# Nanobody substitutions against a COQ10 START domain protein

The target was a coenzyme Q-binding protein with a COQ10 START domain, from a bacterium of the BD1-7 clade.

Target sequence: MPLHYIEERTIDAPAETVFDVIADFPNYAEWNPWIERVEGKPEPGADLVVDSVMGNRRPKFRHRMLTADRPYVFHWCDLGWFTLFAKGERKRTIEPVTDIQCVYRVELNVTGSGSGLASLFFGKFMKNGLNGEASGLKTRAEQLHKQA

The binder was a 125-residue nanobody, numbered sequentially along its chain rather than by an antibody scheme.

Starting sequence: QVQLQESGGGLVQAGGSLRLSCAASGRTDSTYPMGWFRQAPGKEREFVATIYYTGTITYYTDSVKGRFTISRDNAKNTVYLQMNSLKPDDTAVYYCAAKTSFGAPFYDSGGYNYWGQGTQVTVSS

This is the structural model for those sequences.
């Protein structure tokens, strides 16, 4: 059974501001509770290394950029041996409502024969991480917009 | 491909209630925001309501605020429009639609690529 986690936020900032926070890979720790930084370029086809926070561990995971369509879509997928059992794909979308407000959505899809086991051991971690990421992005983008 | 089918329309007296349903099929893993539009005879299609995937973010046109409630059941791939305190001016064909363009505003029918065939709602005095 595939796993599907989604968070949505109304963000009182321009869509471009939100996208630019997401694309600012070295500074993820300033807003993101489960990613310290991302190594690589925010360009389609690029290989990335995501420096993760997973309880008391700091594992690194390879990803591939799929789409970076400023300011609307930022999309990557997992790479590596884990994808034989559970493949994760994270898609962020940003929909302008006004010039200074947007709807942000982040989707985490986990598929594969091991997805049920992944949910058993890591489901709460993934759900909490995604929720905290969405809230952190909202706070960061709104702070930047207010200071402009 | 997403296919949308509305149901629940009909004839109701003013002050009454109806619940419209929109069942989605095809690519059921789609997380599109969903909307309702309506078209009265001789008028252009107008926005009624939109609901985002989690169900916590909704928008309504002013004339239906407080009377209509949009909701969704993602396990059934179905969106509902609960229509209370109906007025003759609510008489229209109601269309369900999936918002596939993230750059278009939620009230703009041009941002919706998949549409149902419509269901008639008639409110008599």
């Amino acid at each position: 059974m595939p796993l599907h986690y989604i968070e949505e936020r109304t963000i009182d900032a321009p869509a471009e501001t939100v996208f630019d926070v997401i694309a600012d890979f070295p500074n993820y720790a300033e807003w993101n509770p489960w990613i310290e930084r991302v190594e690589g370029k925010p360009e389609p086809g690029a290989d990335l290394v995501v420096d993760s926070v997973m309880g008391n561990r700091r594992p690194k995971f390879r990803h591939r950029m799929l789409t970076a369509d400023r300011p609307y879509v930022f999309h990557w997928c997992d790479l590596g041996w884990f994808t034989l059992f559970a493949k994760g794909e994270r898609k962020r979308t940003i929909e302008p409502v006004t010039d200074i407000q947007c709807v942000y959505r982040v989707e985490l899809n986990v598929t594969g024969s091991g997805s049920g086991l992944a949910s058993l051991f890591f489901g709460k971690f993934m759900k909490n991480g995604l929720n905290g990421e969405a809230s952190g992005l909202k706070t960061r983008a709104e702070q930047l917009h207010k200071q402009a | 491909q997403v296919q949308l089918q509305e149901s629940g329309g009909g004839l109701v007296q003013a002050g009454g209630s109806l619940r419209l349903s929109c069942a989605a099929s095809g690519r059921t893993d789609s997380t599109y925001p969903m909307g309702w539009f309506r078209q009265a005879p001789g008028k252009e299609r107008e926005f009624v309501a939109t609901i985002y995937y989690t169900g916590t973010i909704t928008y309504y046109t002013d004339s239906v605020k407080g009377r209509f409630t949009i909701s969704r059941d993602n396990a059934k791939n179905t969106v509902y429009l609960q229509m209370n305190s109906l007025k003759p001016d609510d008489t229209a064909v109601y269309y369900c639609a999936a918002k596939t363009s993230f750059g278009a505003p939620f009230y703009d029918s041009g941002g919706y690529n998949y549409w149902g065939q419509g269901t008639q709602v008639t409110v008599s005095s």

The site lay on the target's β-strands, where charged Glu8, Glu95 and Arg105 accompanied nonpolar Ile6, Val97 and Val103. All structures and outcomes came from computational prediction, and none from an assay.

Each mutant was built on and compared with the working design, the best so far, and its substitutions were carried forward only where stated. All substitutions were in the binder.

## Tyr52Asn and Ser101Asp

Tyr52 in CDR2 hydrogen-bonded to target Glu95 and lay against Val103, while Ser101 in CDR3 grazed Glu95. Together, the substitutions were predicted to reduce affinity greatly. The mutant could not be placed reliably on the target. Asparagine may have been too short to replace tyrosine, and aspartate may have repelled Glu95, but the effects could not be separated.

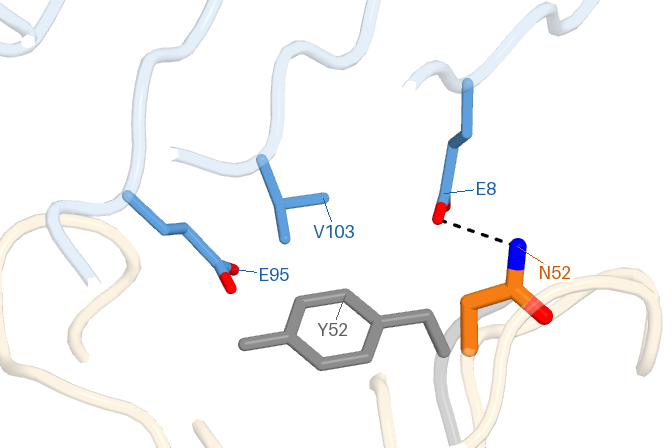
Tyr52Asn with target Glu8, Glu95 and Val103, showing the old side chain in gray, the new in orange and target residues in blue. In every panel, a dashed line is a polar contact in that particular model; only those that persist from model to model count as bonds in the text.

## Ala104Tyr

Ala104 in CDR3 had no consistent contact with the target. In prediction, the tyrosine was a setback. The mutant's binding position was uncertain, so no contact could account for the loss.

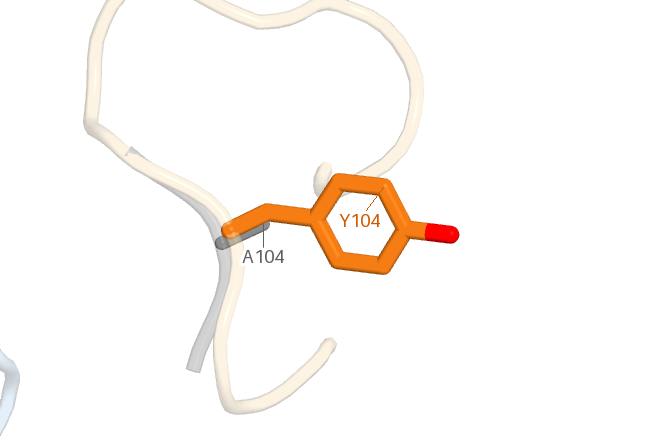
Ala104Tyr overlaid on the earlier design's pose, with no target residue near enough to draw.

## Asp108Arg

Asp108, also in CDR3, made no lasting contact with the target. Carrying Asp108Arg, the binder was predicted to bind far better, and this mutant became the working design.

The arginine made no stable contact either. Elsewhere, binder Tyr52 gained contact with target Arg105 and binder Phe106 with target Val97, while binder Phe102 left Glu95. The effect seemed indirect: reversing the charge may have settled the loop or suited the site's acidic residues.

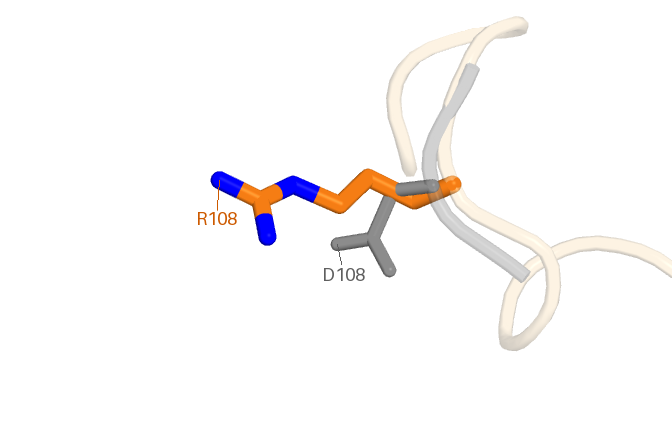
Asp108Arg, with no target residue near enough to draw.

## Ala104Tyr with Arg108 present

In the new working design, Ala104 lightly brushed target Glu95. The Ala104Tyr variant showed essentially unchanged predicted binding. The tyrosine found no regular partner, and binder Thr31 lost contact with target His4. The substitution's cost apparently depended on the surrounding sequence, but the ring helped in neither setting.

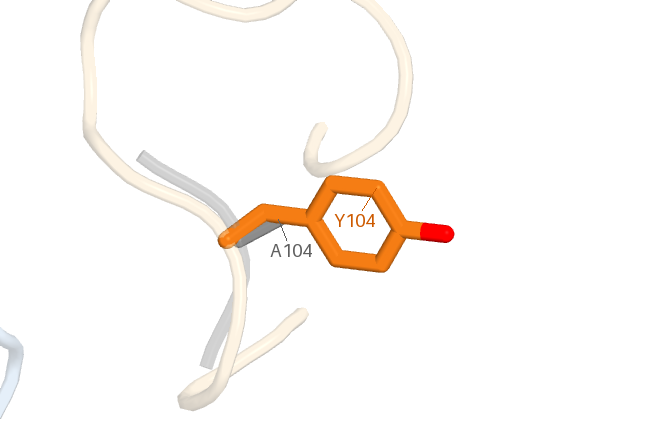
Ala104Tyr in the Arg108 background, with no target residue within drawing range.

## Tyr52Arg and Phe102Trp

Tyr52 hydrogen-bonded to target Glu95 and touched Val103 and Arg105, while Phe102 in CDR3 rested on target Val73 and Thr93. The paired substitutions sharply reduced predicted affinity.

Arg52 formed salt bridges with target Glu8 and Glu95 but sat near the like charge of Arg105. Trp102 kept the old contacts and added target Lys91, while binder Thr31 lost its hydrogen bond to target Glu107. Repulsion or added bulk may have outweighed the salt bridges, though neither substitution was tested alone.

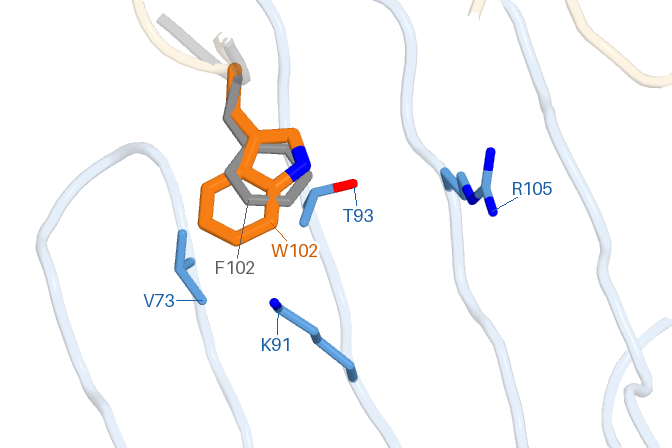
Phe102Trp with target Val73, Lys91, Thr93 and Arg105.

## Tyr52Ile and Tyr59Phe

Both CDR2 tyrosines touched target Val103, and Tyr52 also contacted Arg105 and hydrogen-bonded to Glu95. The computed result for this pair was a major setback. No dependable complex emerged. Isoleucine could not supply the bond to Glu95, a plausible cause, although Tyr59Phe may have contributed.

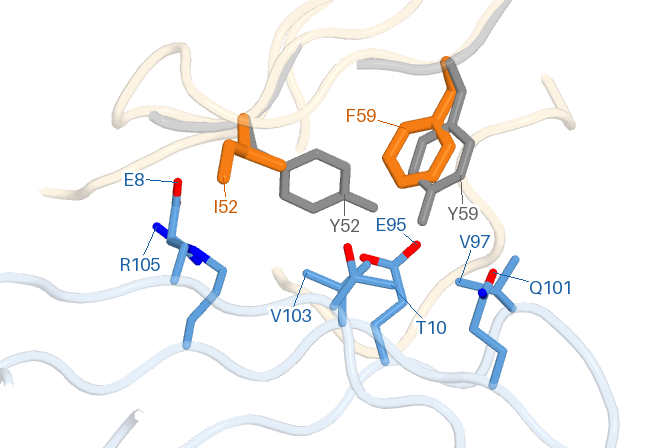
Tyr52Ile and Tyr59Phe overlaid on the earlier pose, with target Glu8, Thr10, Glu95, Val97, Gln101, Val103 and Arg105.

## Tyr53Arg

Tyr53 in CDR2 lay against target Ile6 and made a backbone hydrogen bond to Glu8. With arginine there, the binder was expected to bind far worse than the working design. Its placement was unresolved. A flexible, charged side chain probably covered nonpolar Ile6 less well than the tyrosine ring.

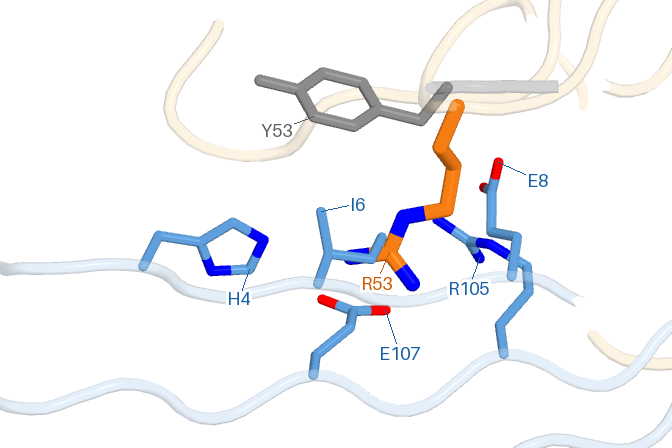
Tyr53Arg overlaid on the earlier pose, with target His4, Ile6, Glu8, Arg105 and Glu107.

## Ile57Val and Tyr59Pro

In CDR2, Ile57 contacted target Glu8, Arg9 and Val103, and Tyr59 touched Val103. The double mutant showed improved binding in the model and became the working design.

Val57 kept the same partners, whereas Pro59 had no persistent contact. Binder Thr56 gained a hydrogen bond to the backbone of target Glu8, binder Tyr52 shifted from target Arg105 to Glu8, and binder Phe102 reached Arg105. Binder Thr31 lost its contacts with target His4 and Glu107. The smaller residues may have let CDR2 settle against the strand, but neither could be credited individually.

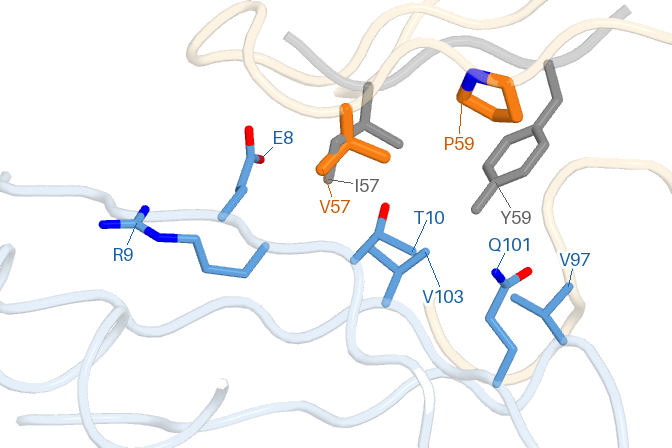
Ile57Val and Tyr59Pro with target Glu8, Arg9, Thr10, Val97, Gln101 and Val103.

## Gly55Asn and Lys99Asn

Gly55 in CDR2 skimmed target Glu8, and Lys99 in CDR3 formed a salt bridge with target Glu95. These substitutions lowered predicted affinity substantially. The model gave no trustworthy arrangement. Neutral asparagine could not preserve the salt bridge, and replacing glycine may have strained the loop, so either could have been responsible.

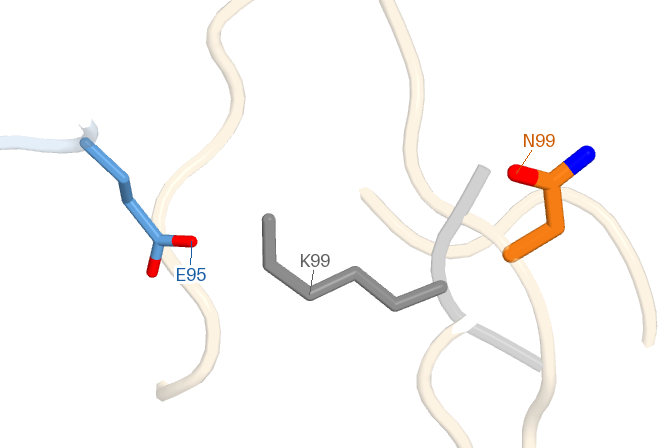
Lys99Asn overlaid on the earlier pose, with target Glu95.

## Tyr52Trp and Tyr53Trp

Tyr52 lay against target Glu8 and Val103 and hydrogen-bonded to Glu95, while Tyr53 covered Ile6 and bonded through its backbone to Glu8. The predicted outcome was a large setback. The complex was poorly defined. The bigger rings may have crowded the strand, and tryptophan also lacked the hydroxyl that had reached Glu95.

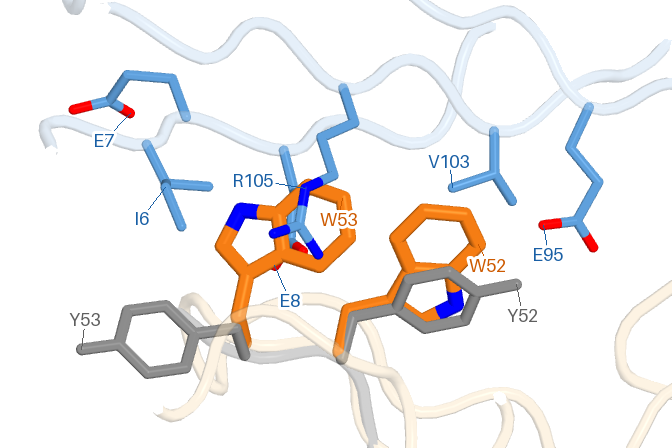
Tyr52Trp and Tyr53Trp overlaid on the earlier pose, with target Ile6, Glu7, Glu8, Glu95, Val103 and Arg105.

## Tyr52Phe

This substitution kept the ring that touched target Glu8 and Val103 and removed only the hydroxyl bonded to Glu95. Carrying it, the binder was predicted to bind much worse. No reliable binding position was found. The hydrogen bond therefore appeared central, consistent with the poor showing of every mutant that replaced Tyr52.

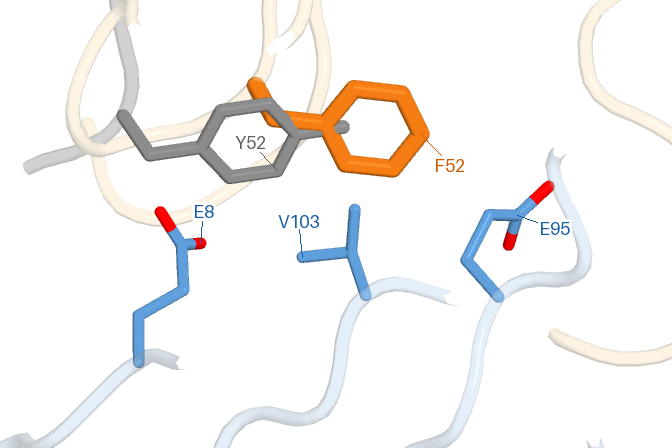
Tyr52Phe with target Glu8, Glu95 and Val103.

## Pro105Thr

Binder Pro105 in CDR3 made only glancing contact with target Glu95, Pro96 and Val97. The Pro105Thr variant showed greatly reduced predicted binding. Threonine brushed only Glu95, and binder Tyr107 lost its hydrogen bond to the backbone of target Val97. Proline's rigid ring had probably held the loop in a shape that presented Tyr107.

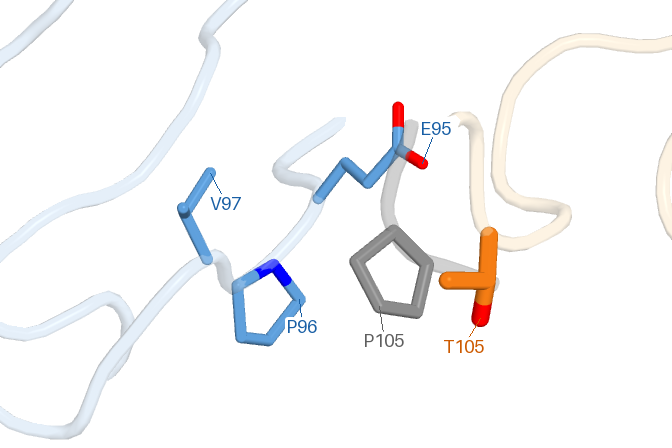
Pro105Thr with target Glu95, Pro96 and Val97.

## Thr31Pro

Thr31 in CDR1 touched target Ile6 and made a backbone hydrogen bond to target Arg105. The Thr31Pro substitution was computed to reduce affinity markedly. Proline kept both interactions, so the contacts did not explain the result. Its constrained backbone or lack of a hydroxyl may have mattered.

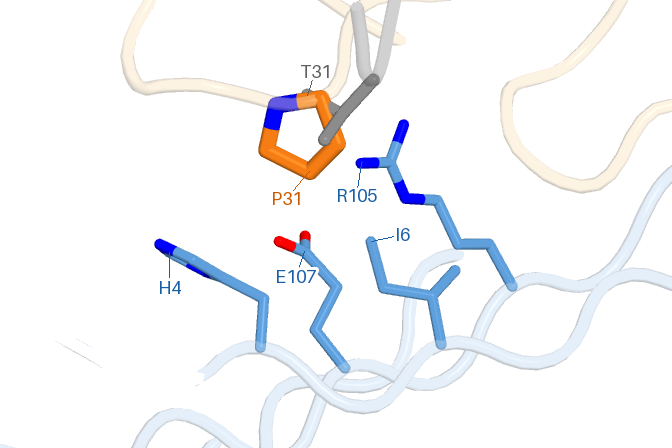
Thr31Pro with target His4, Ile6, Arg105 and Glu107.

## Thr54Arg

Thr54 in CDR2 touched target Ile6 and hydrogen-bonded to Glu8 through both backbone and side chain. Arginine here was a severe predicted setback. The mutant had no well-supported position on the target. Although its charge complemented glutamate, arginine was probably too long to reproduce threonine's close bonding.

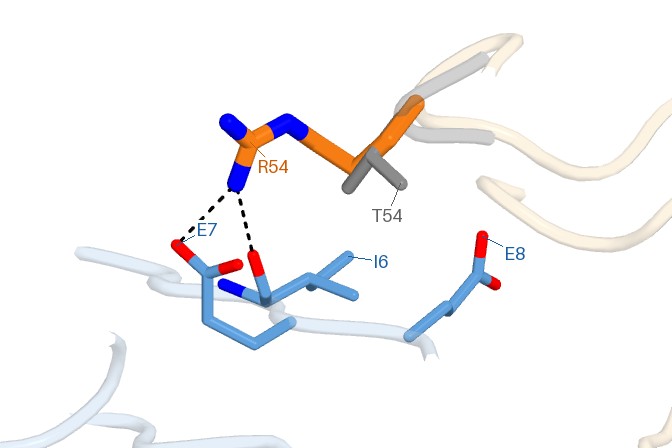
Thr54Arg with target Ile6, Glu7 and Glu8.

## Tyr53Trp

Tyr53 still rested on target Ile6, with its backbone bonded to Glu8. With Tyr53Trp alone, the binder was expected to bind far worse than the working design. Its orientation was again uncertain. Together with the arginine result, this suggested a need for tyrosine's particular size and shape, which aromatic character alone did not meet.

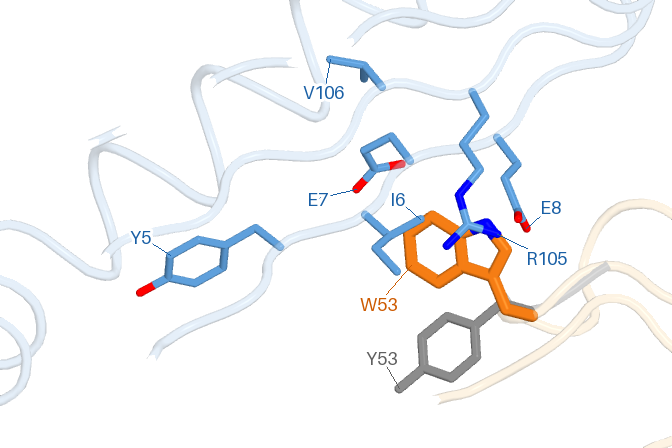
Tyr53Trp overlaid on the earlier pose, with target Tyr5, Ile6, Glu7, Glu8, Arg105 and Val106.

## Gly103Ile

Binder Gly103 in CDR3 had no sustained contact with the target. The Gly103Ile variant showed improved predicted binding and became the working design. Isoleucine settled against target Tyr72, probably adding hydrophobic contact where glycine had offered no side chain.

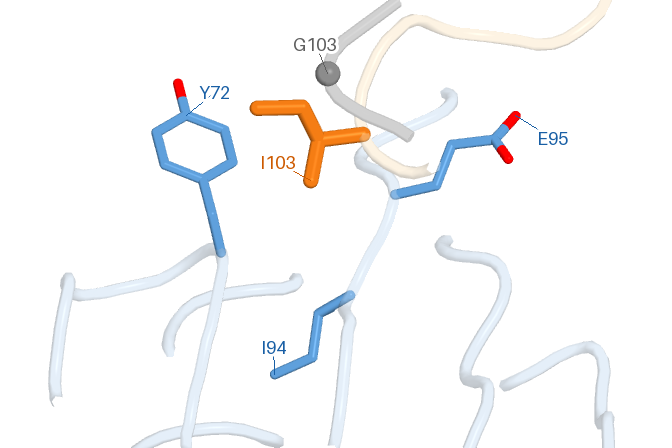
Gly103Ile with target Tyr72, Ile94 and Glu95.

## Thr31Trp

In this working design, Thr31 touched target Ile6 and hydrogen-bonded to target Arg105 through both backbone and side chain. The Thr31Trp substitution strongly reduced predicted affinity. No credible complex was obtained. Like proline, tryptophan lacked the hydroxyl, and its bulk may also have pushed CDR1 away.

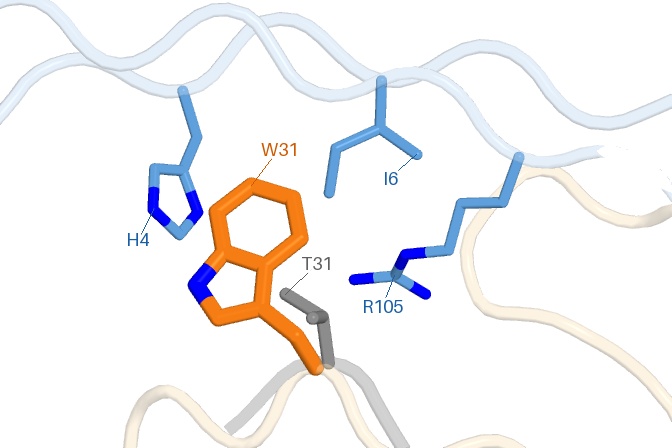
Thr31Trp with target His4, Ile6 and Arg105.

## The final design

The best design carried Ile57Val, Tyr59Pro, Gly103Ile and Asp108Arg. It was predicted to bind far better than the starting nanobody, with a confidently modelled interface.

Final sequence: QVQLQESGGGLVQAGGSLRLSCAASGRTDSTYPMGWFRQAPGKEREFVATIYYTGTVTPYTDSVKGRFTISRDNAKNTVYLQMNSLKPDDTAVYYCAAKTSFIAPFYRSGGYNYWGQGTQVTVSS

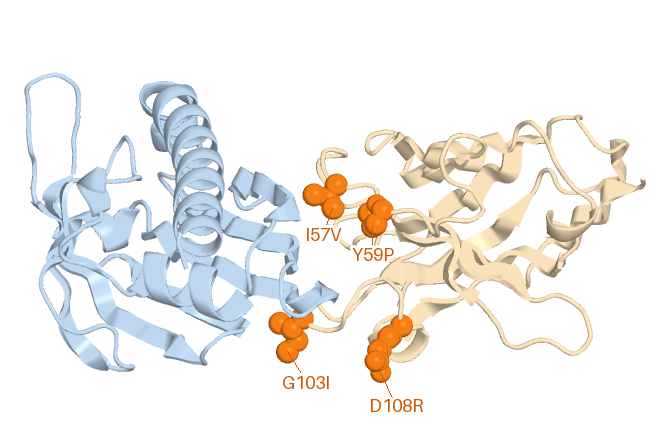
The whole final complex, with the target in pale blue, the binder in pale orange and side chains that differ from the start as orange spheres.

## What the target wanted from a binder

The predictions favored a close fit of CDR2 along the target strand bearing Ile6 and Glu8. This meant tyrosine at binder position 53 over Ile6, and small hydroxyl-bearing threonines at 54 and 56 bonding to Glu8. Valine at 57 with proline at 59 was favored as a pair. In CDR1, threonine suited position 31, against target Ile6 and Arg105.

Target Glu95 was best served by the hydroxyl of binder Tyr52, with the positive charge of Lys99 alongside, although the lysine was never changed alone. In CDR3, the predictions favored a hydrophobic side chain at 103 against target Tyr72, and proline at 105, which probably positioned Phe106 and Tyr107 against target Val97. Binder Phe102 covered target Thr93 and Arg105. Arginine was preferred to aspartate at 108 despite lacking a stable contact.

The predictions argued against replacing Tyr52, even with phenylalanine, and against tryptophan or proline at 31, arginine or tryptophan at 53, arginine at 54 and threonine at 105. Tyrosine at 104 offered no benefit. The modelled gains came from changes around the central hydrogen bonds that left those bonds intact.